Q: Which surface of the target, a fibronectin type-III domain-containing protein from Spiruromorpha, does this 92-residue minibinder cover?

Target: MLRMVLSKTDIPFGVRINDAYLEEWTLLEFALMLGHRQCAKLLLQSGATINVELYPLERRLQQVQENVQLITEEIRFLRITNVQSEDKQIKYLERRLSQMKKMKTVLENAFVPGPPNNVEAVVSASDQLTVSWKDVHQHNVDLVVNFKVEWSLCDDFNSIEGSLLVDTVLRNYAVISELKRGLRYSVRVSAASIGGFGHPTLATPHSLLISSSL

Starting binder: STEEELDAAQALHLEELDIAEQILDGASDEVKDKVKTAREYVEGRESAAKLQELLYAVMDVKKKYPIGSAQREVLFLVMRVSTRAIKAAEAR

A: It covers a mostly helical face, where the target's L70, F77, L78 and Y92 lie among acidic residues such as E66 and E74, beside a loop bearing L22 and E24. The binder mainly uses helices 3 and 4 and the loop between them. All structures here are computed, and every effect on binding is a prediction, not a measurement.

Q: With the starting design as the baseline, what does Q22H/D60V do?

A: This mutant is far less likely to bind, by the model. Binder Q22, in helix 1, has no stable contact, while D60, in helix 3, rests against the target's F77. No reliable pose emerges, and the changes cannot be judged separately.

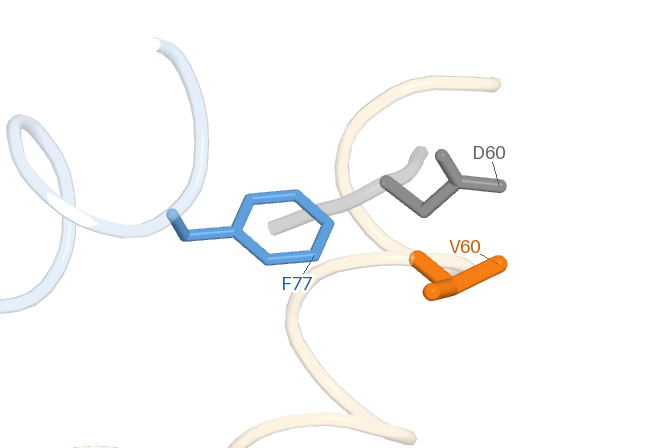
D60V beside target F77, with the old side chain gray, the new one orange and target residues blue. Dashes in these pictures mark polar contacts in a single prediction; the text counts only contacts that most of the models share.

Q: What about R84E, in helix 4?

A: It is predicted to weaken binding greatly. Binder R84 forms a salt bridge with the target's E66, and the mutant has no dependable pose. Reversing the charge probably turns attraction into repulsion.

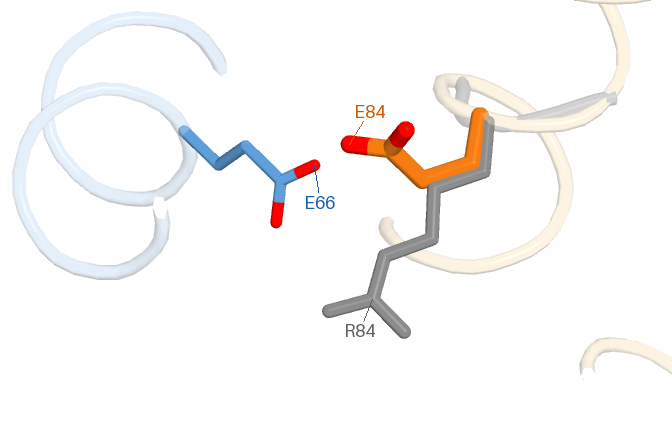
R84E near target E66, with the mutant overlaid on the earlier pose.

Q: And K62R/I67P, in helix 3 and the following loop?

A: The calculation disfavors it. Binder K62 packs against the target's E74 and pairs with its charge, whereas arginine only grazes E74 and A20. I67 touches the target's Y92, but proline finds no lasting partner here. The pose shifts and hydrogen bonds to the target's Q89 disappear; either change could be responsible.

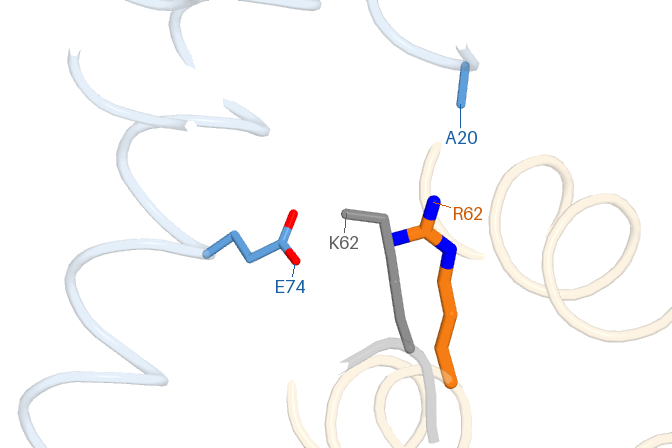
K62R with target A20 and E74.

Q: How does T83L, in helix 4, fare?

A: It is expected to enhance affinity, and becomes the baseline. Threonine touches the target's L70, while leucine also reaches Q69. In the shifted pose, binder R84 gains a hydrogen bond to the target's Q63. Leucine's longer nonpolar side chain plausibly covers this patch better, and it suits a helix.

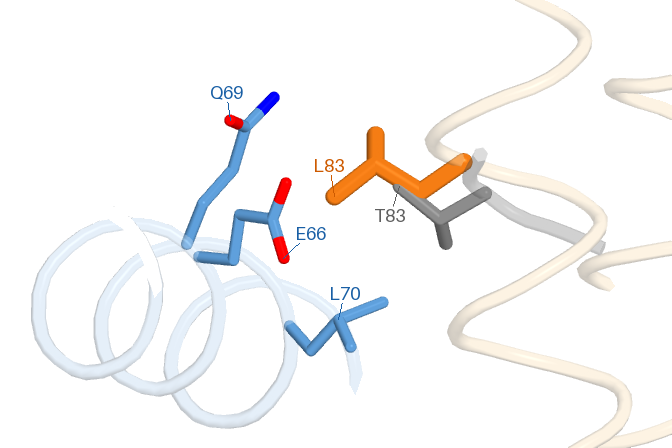
T83L with target E66, Q69 and L70.

Q: What happens with I67P/R72H?

A: The pair is predicted to be beneficial, and is carried forward. Proline now lies against the target's Q89 as well as Y92. At the start of helix 4, histidine gives up arginine's salt bridge to the target's E74, keeps the hydrogen bond to Q89 and packs against Y92. The pose shifts, and binder Y65 and E73 gain hydrogen bonds to Q89 and Y92, respectively. The two rings may fit this spot well together, but proline also appears in a disfavored mutant, so context seems to matter.

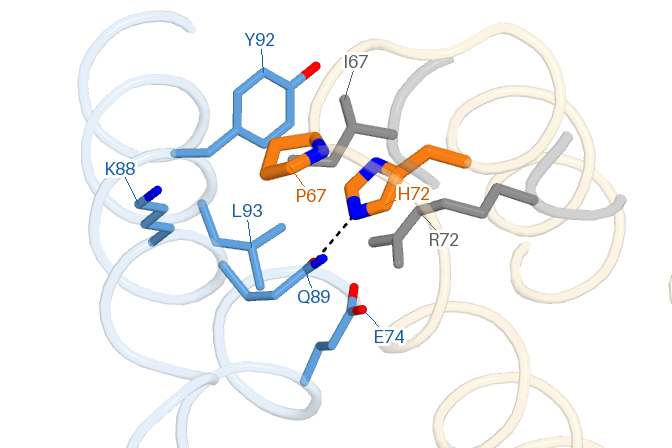
I67P/R72H with target E74, K88, Q89, Y92 and L93.

Q: What is the prediction for K63H/M79H?

A: It is strongly disfavored by the calculation. Binder K63, in helix 3, lies against the target's L78 and makes a backbone hydrogen bond with Q89; M79, in helix 4, covers the target's L70 and E74. The mutant yields no trustworthy pose. Polar rings may be poor substitutes for these flexible chains, though their effects are not separated.

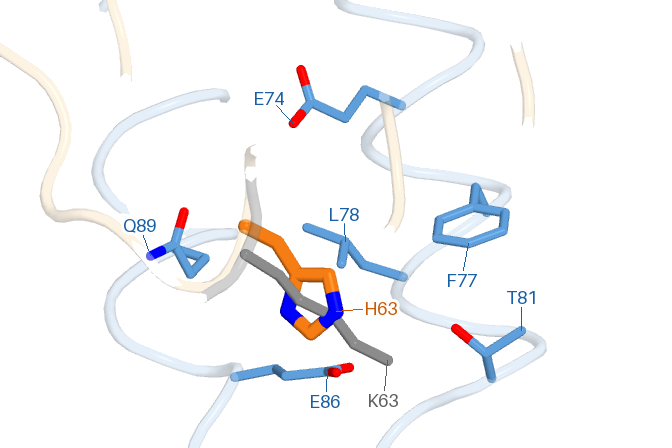
K63H, overlaid on the earlier pose, with target E74, F77, L78, T81, E86 and Q89.

Q: And E16Q/A27M/S82A?

A: This mutant is more likely to bind, by the model, and all three changes join the baseline. They sit in helix 1, a loop and helix 4, and none holds a steady target contact before or after. Binder R80 gains packing against the target's E24, but the contacts do not really explain the gain.

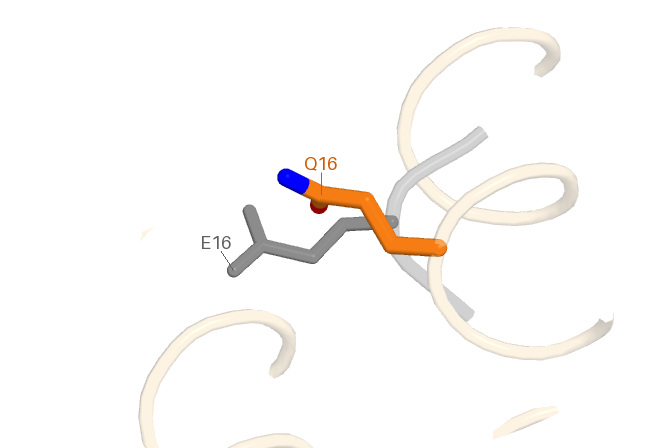
E16Q, with no target residue close enough to draw.

Q: What does K62Q/K63E/L83V do?

A: A large reduction in affinity is expected. The binder adopts a different pose: Q62 and E63 engage the target's R95 instead of E74, L78 and Q89, while V83 meets the target's I17, L22 and Y92 instead of E66, Q69 and L70. Removing two positive charges and shortening the leucine may together undermine the original arrangement.

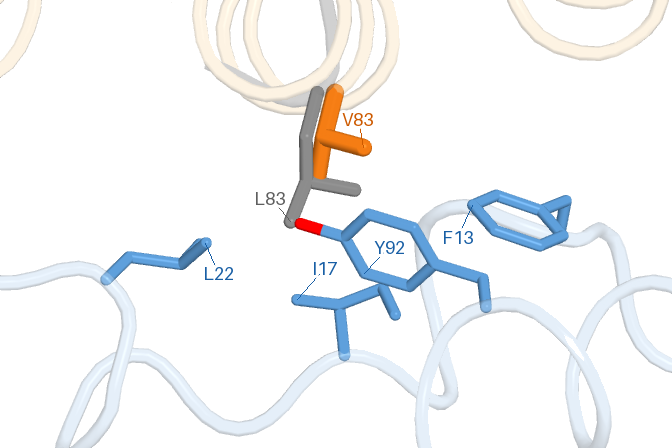
L83V with target F13, I17, L22 and Y92, the old binder overlaid on the new pose.

Q: How about R80K, in helix 4?

A: It is predicted to be roughly neutral, and the baseline stays. Lysine keeps arginine's salt bridge to the target's E24 and its packing on L70, but loses the hydrogen bond to L22's backbone. That bond appears dispensable.

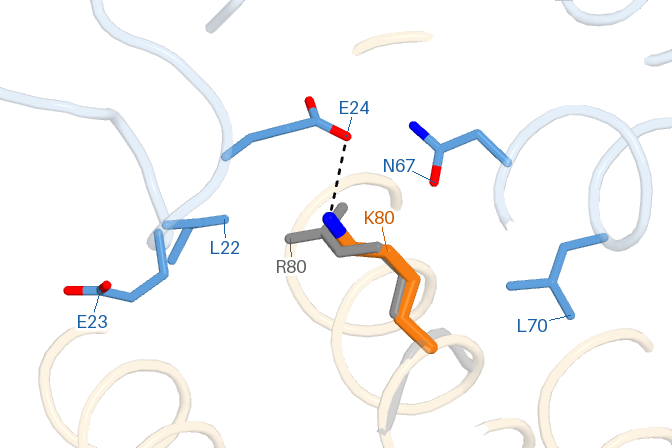
R80K with target L22, E23, E24, N67 and L70.

Q: And H72R/R80K?

A: This combination is predicted to weaken binding. K80 behaves as before. R72 regains the salt bridge to the target's E74 but lacks histidine's packing on Y92, and binder Y65 loses its backbone hydrogen bond to Q89. Since R80K alone is about neutral, H72R is the likely cause, suggesting that the ring's fit outweighs another charge pair.

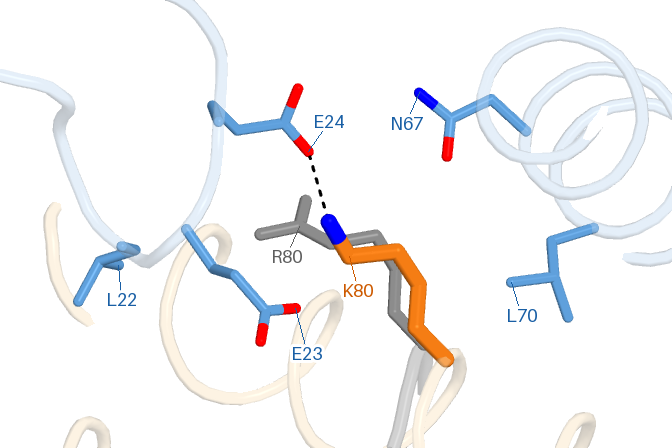
The R80K change of this pair, with target L22, E23, E24, N67 and L70.

Q: What does R80A do?

A: It is predicted to be deleterious. Alanine loses the links to the target's E24 and L22 and scarcely reaches L70. Together with the lysine result, this suggests that the position needs a long, positive side chain. The baseline keeps arginine.

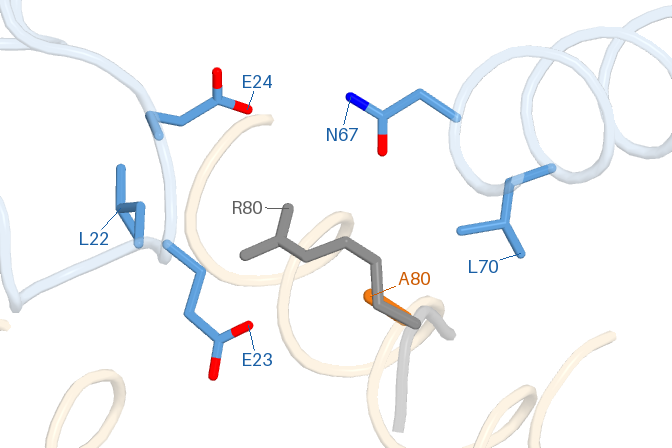
R80A with target L22, E23, E24, N67 and L70.

Q: What about E73Y, also in helix 4?

A: By the model, this mutant is less likely to bind. Binder E73 sits near the like charge of the target's E23, but it hydrogen-bonds to Y92 and forms a salt bridge with R96. Tyrosine only packs against E23. The lost polar links apparently matter more than relieving the repulsion.

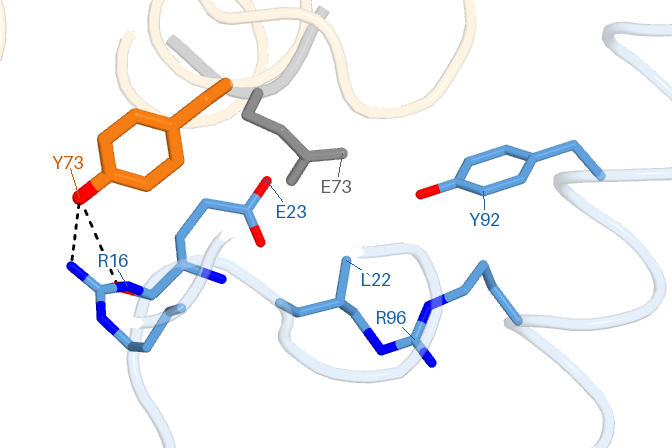
E73Y with target R16, L22, E23, Y92 and R96.

Q: How does K63Y/E73I/L83F compare?

A: The calculation disfavors it heavily. Y63 touches the target's L78 and E86 but loses the backbone hydrogen bond to Q89. I73 trades the links to the target's Y92 and R96 for packing on L22, while F83 keeps leucine's partners. Binder F76 also loses contact with the target's N67, I71 and R96. Losing the glutamate may contribute, as with E73Y, but no change is isolated.

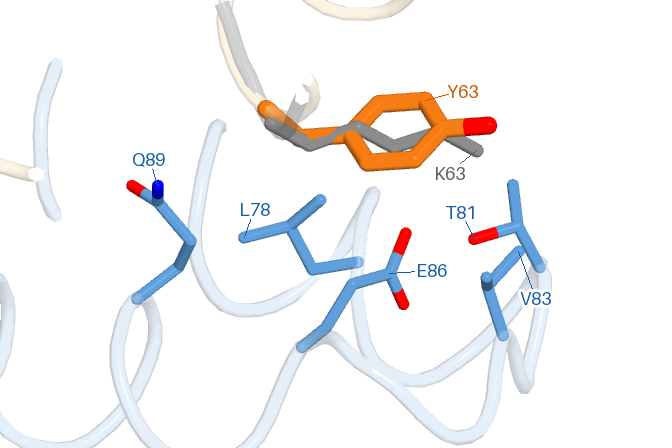
K63Y with target L78, T81, V83, E86 and Q89.

Q: And I19M/M79F/K87R?

A: Binding is predicted to weaken sharply. In the baseline, I19 in helix 1 brushes the target's L22, M79 covers L70 and E74, and K87 in helix 4 pairs with E66. The mutant has no convincing pose. A rigid ring may fit poorly at position 79, as with histidine, but both mutants carry other changes.

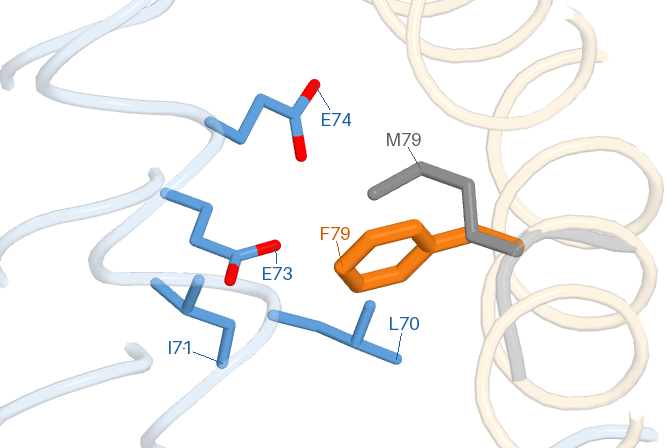
M79F, overlaid on the earlier pose, with target L70, I71, E73 and E74.

Q: What comes of D60R/K62H?

A: It is expected to reduce affinity. R60 still rests on the target's F77, but H62 offers E74 a hydrogen bond in place of lysine's salt bridge and packing. Binder K87 also loses its salt bridge to the target's E66. Weaker charge pairing is a plausible cause, although D60R may share responsibility.

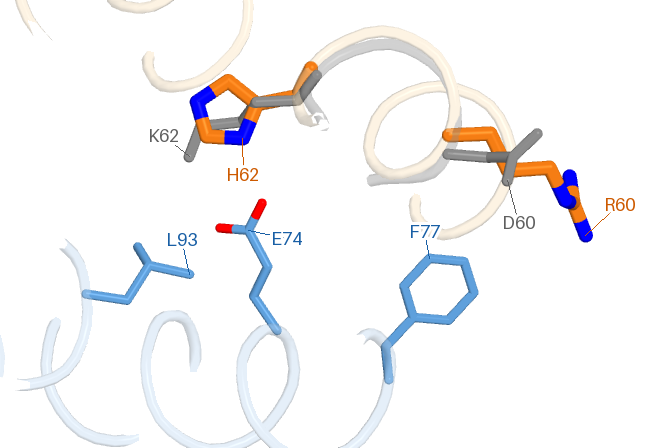
D60R/K62H with target E74, F77 and L93.

Q: What about R80V/L83T/K87N?

A: This mutant is much less likely to bind, by the model. V80 loses the salt bridge to the target's E24 and hardly meets L70. T83 retains the target's Q69 and L70 but not E66, and N87 swaps a salt bridge with E66 for a hydrogen bond to Q69. The pose shifts. The result fits the earlier preferences for a long positive chain at 80 and leucine at 83.

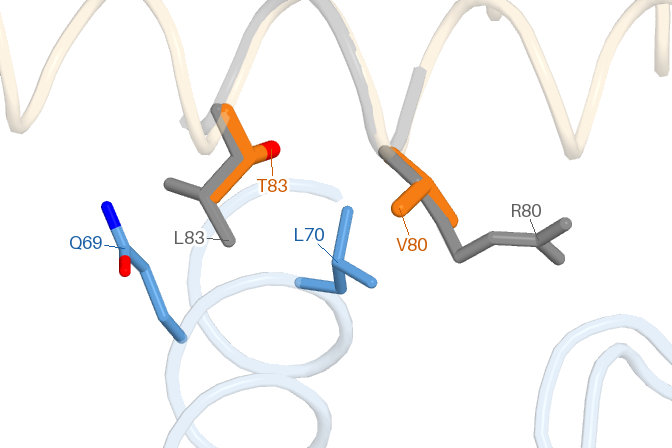
R80V/L83T with target Q69 and L70, the old binder overlaid on the new pose.

Q: Which design is best overall?

A: The one carrying E16Q/A27M/I67P/R72H/S82A/T83L. It is predicted to bind far more strongly than the starting design, with a confidently modeled interface.

Final binder: STEEELDAAQALHLEQLDIAEQILDGMSDEVKDKVKTAREYVEGRESAAKLQELLYAVMDVKKKYPPGSAQHEVLFLVMRVALRAIKAAEAR

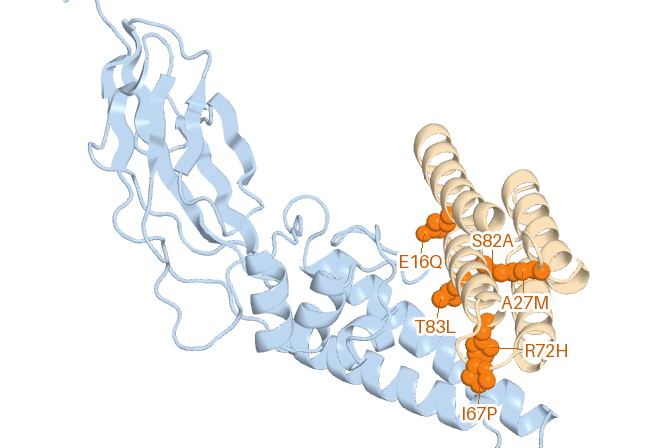
The final complex, with the target pale blue, the binder pale orange and side chains that differ from the start as orange spheres.

Q: What does this target want from a binder?

A: The predictions favor nonpolar packing bordered by matched charges. Binder F76, M79 and L83 cover the target's L70, while Y56 and M59 lie against F77; of these, only leucine at 83 is supported by a single change. P67 and H72 together suit the target's Q89 and Y92, with K63 alongside on L78.

The target's acidic residues favor positive partners: arginine or lysine at binder position 80 for E24, and R84 for E24 and E66. K62 and K87 pair with the target's E74 and E66, though they change only in combinations. Binder position 73 favors glutamate, facing the target's Y92 and R96.

The calculations argue against an acid at 84, a short side chain at 80, trading the glutamate at 73 for a hydrophobic residue, and restoring arginine at 72. More tentatively, they disfavor rings at 79 and replacing the lysines at 62 and 63.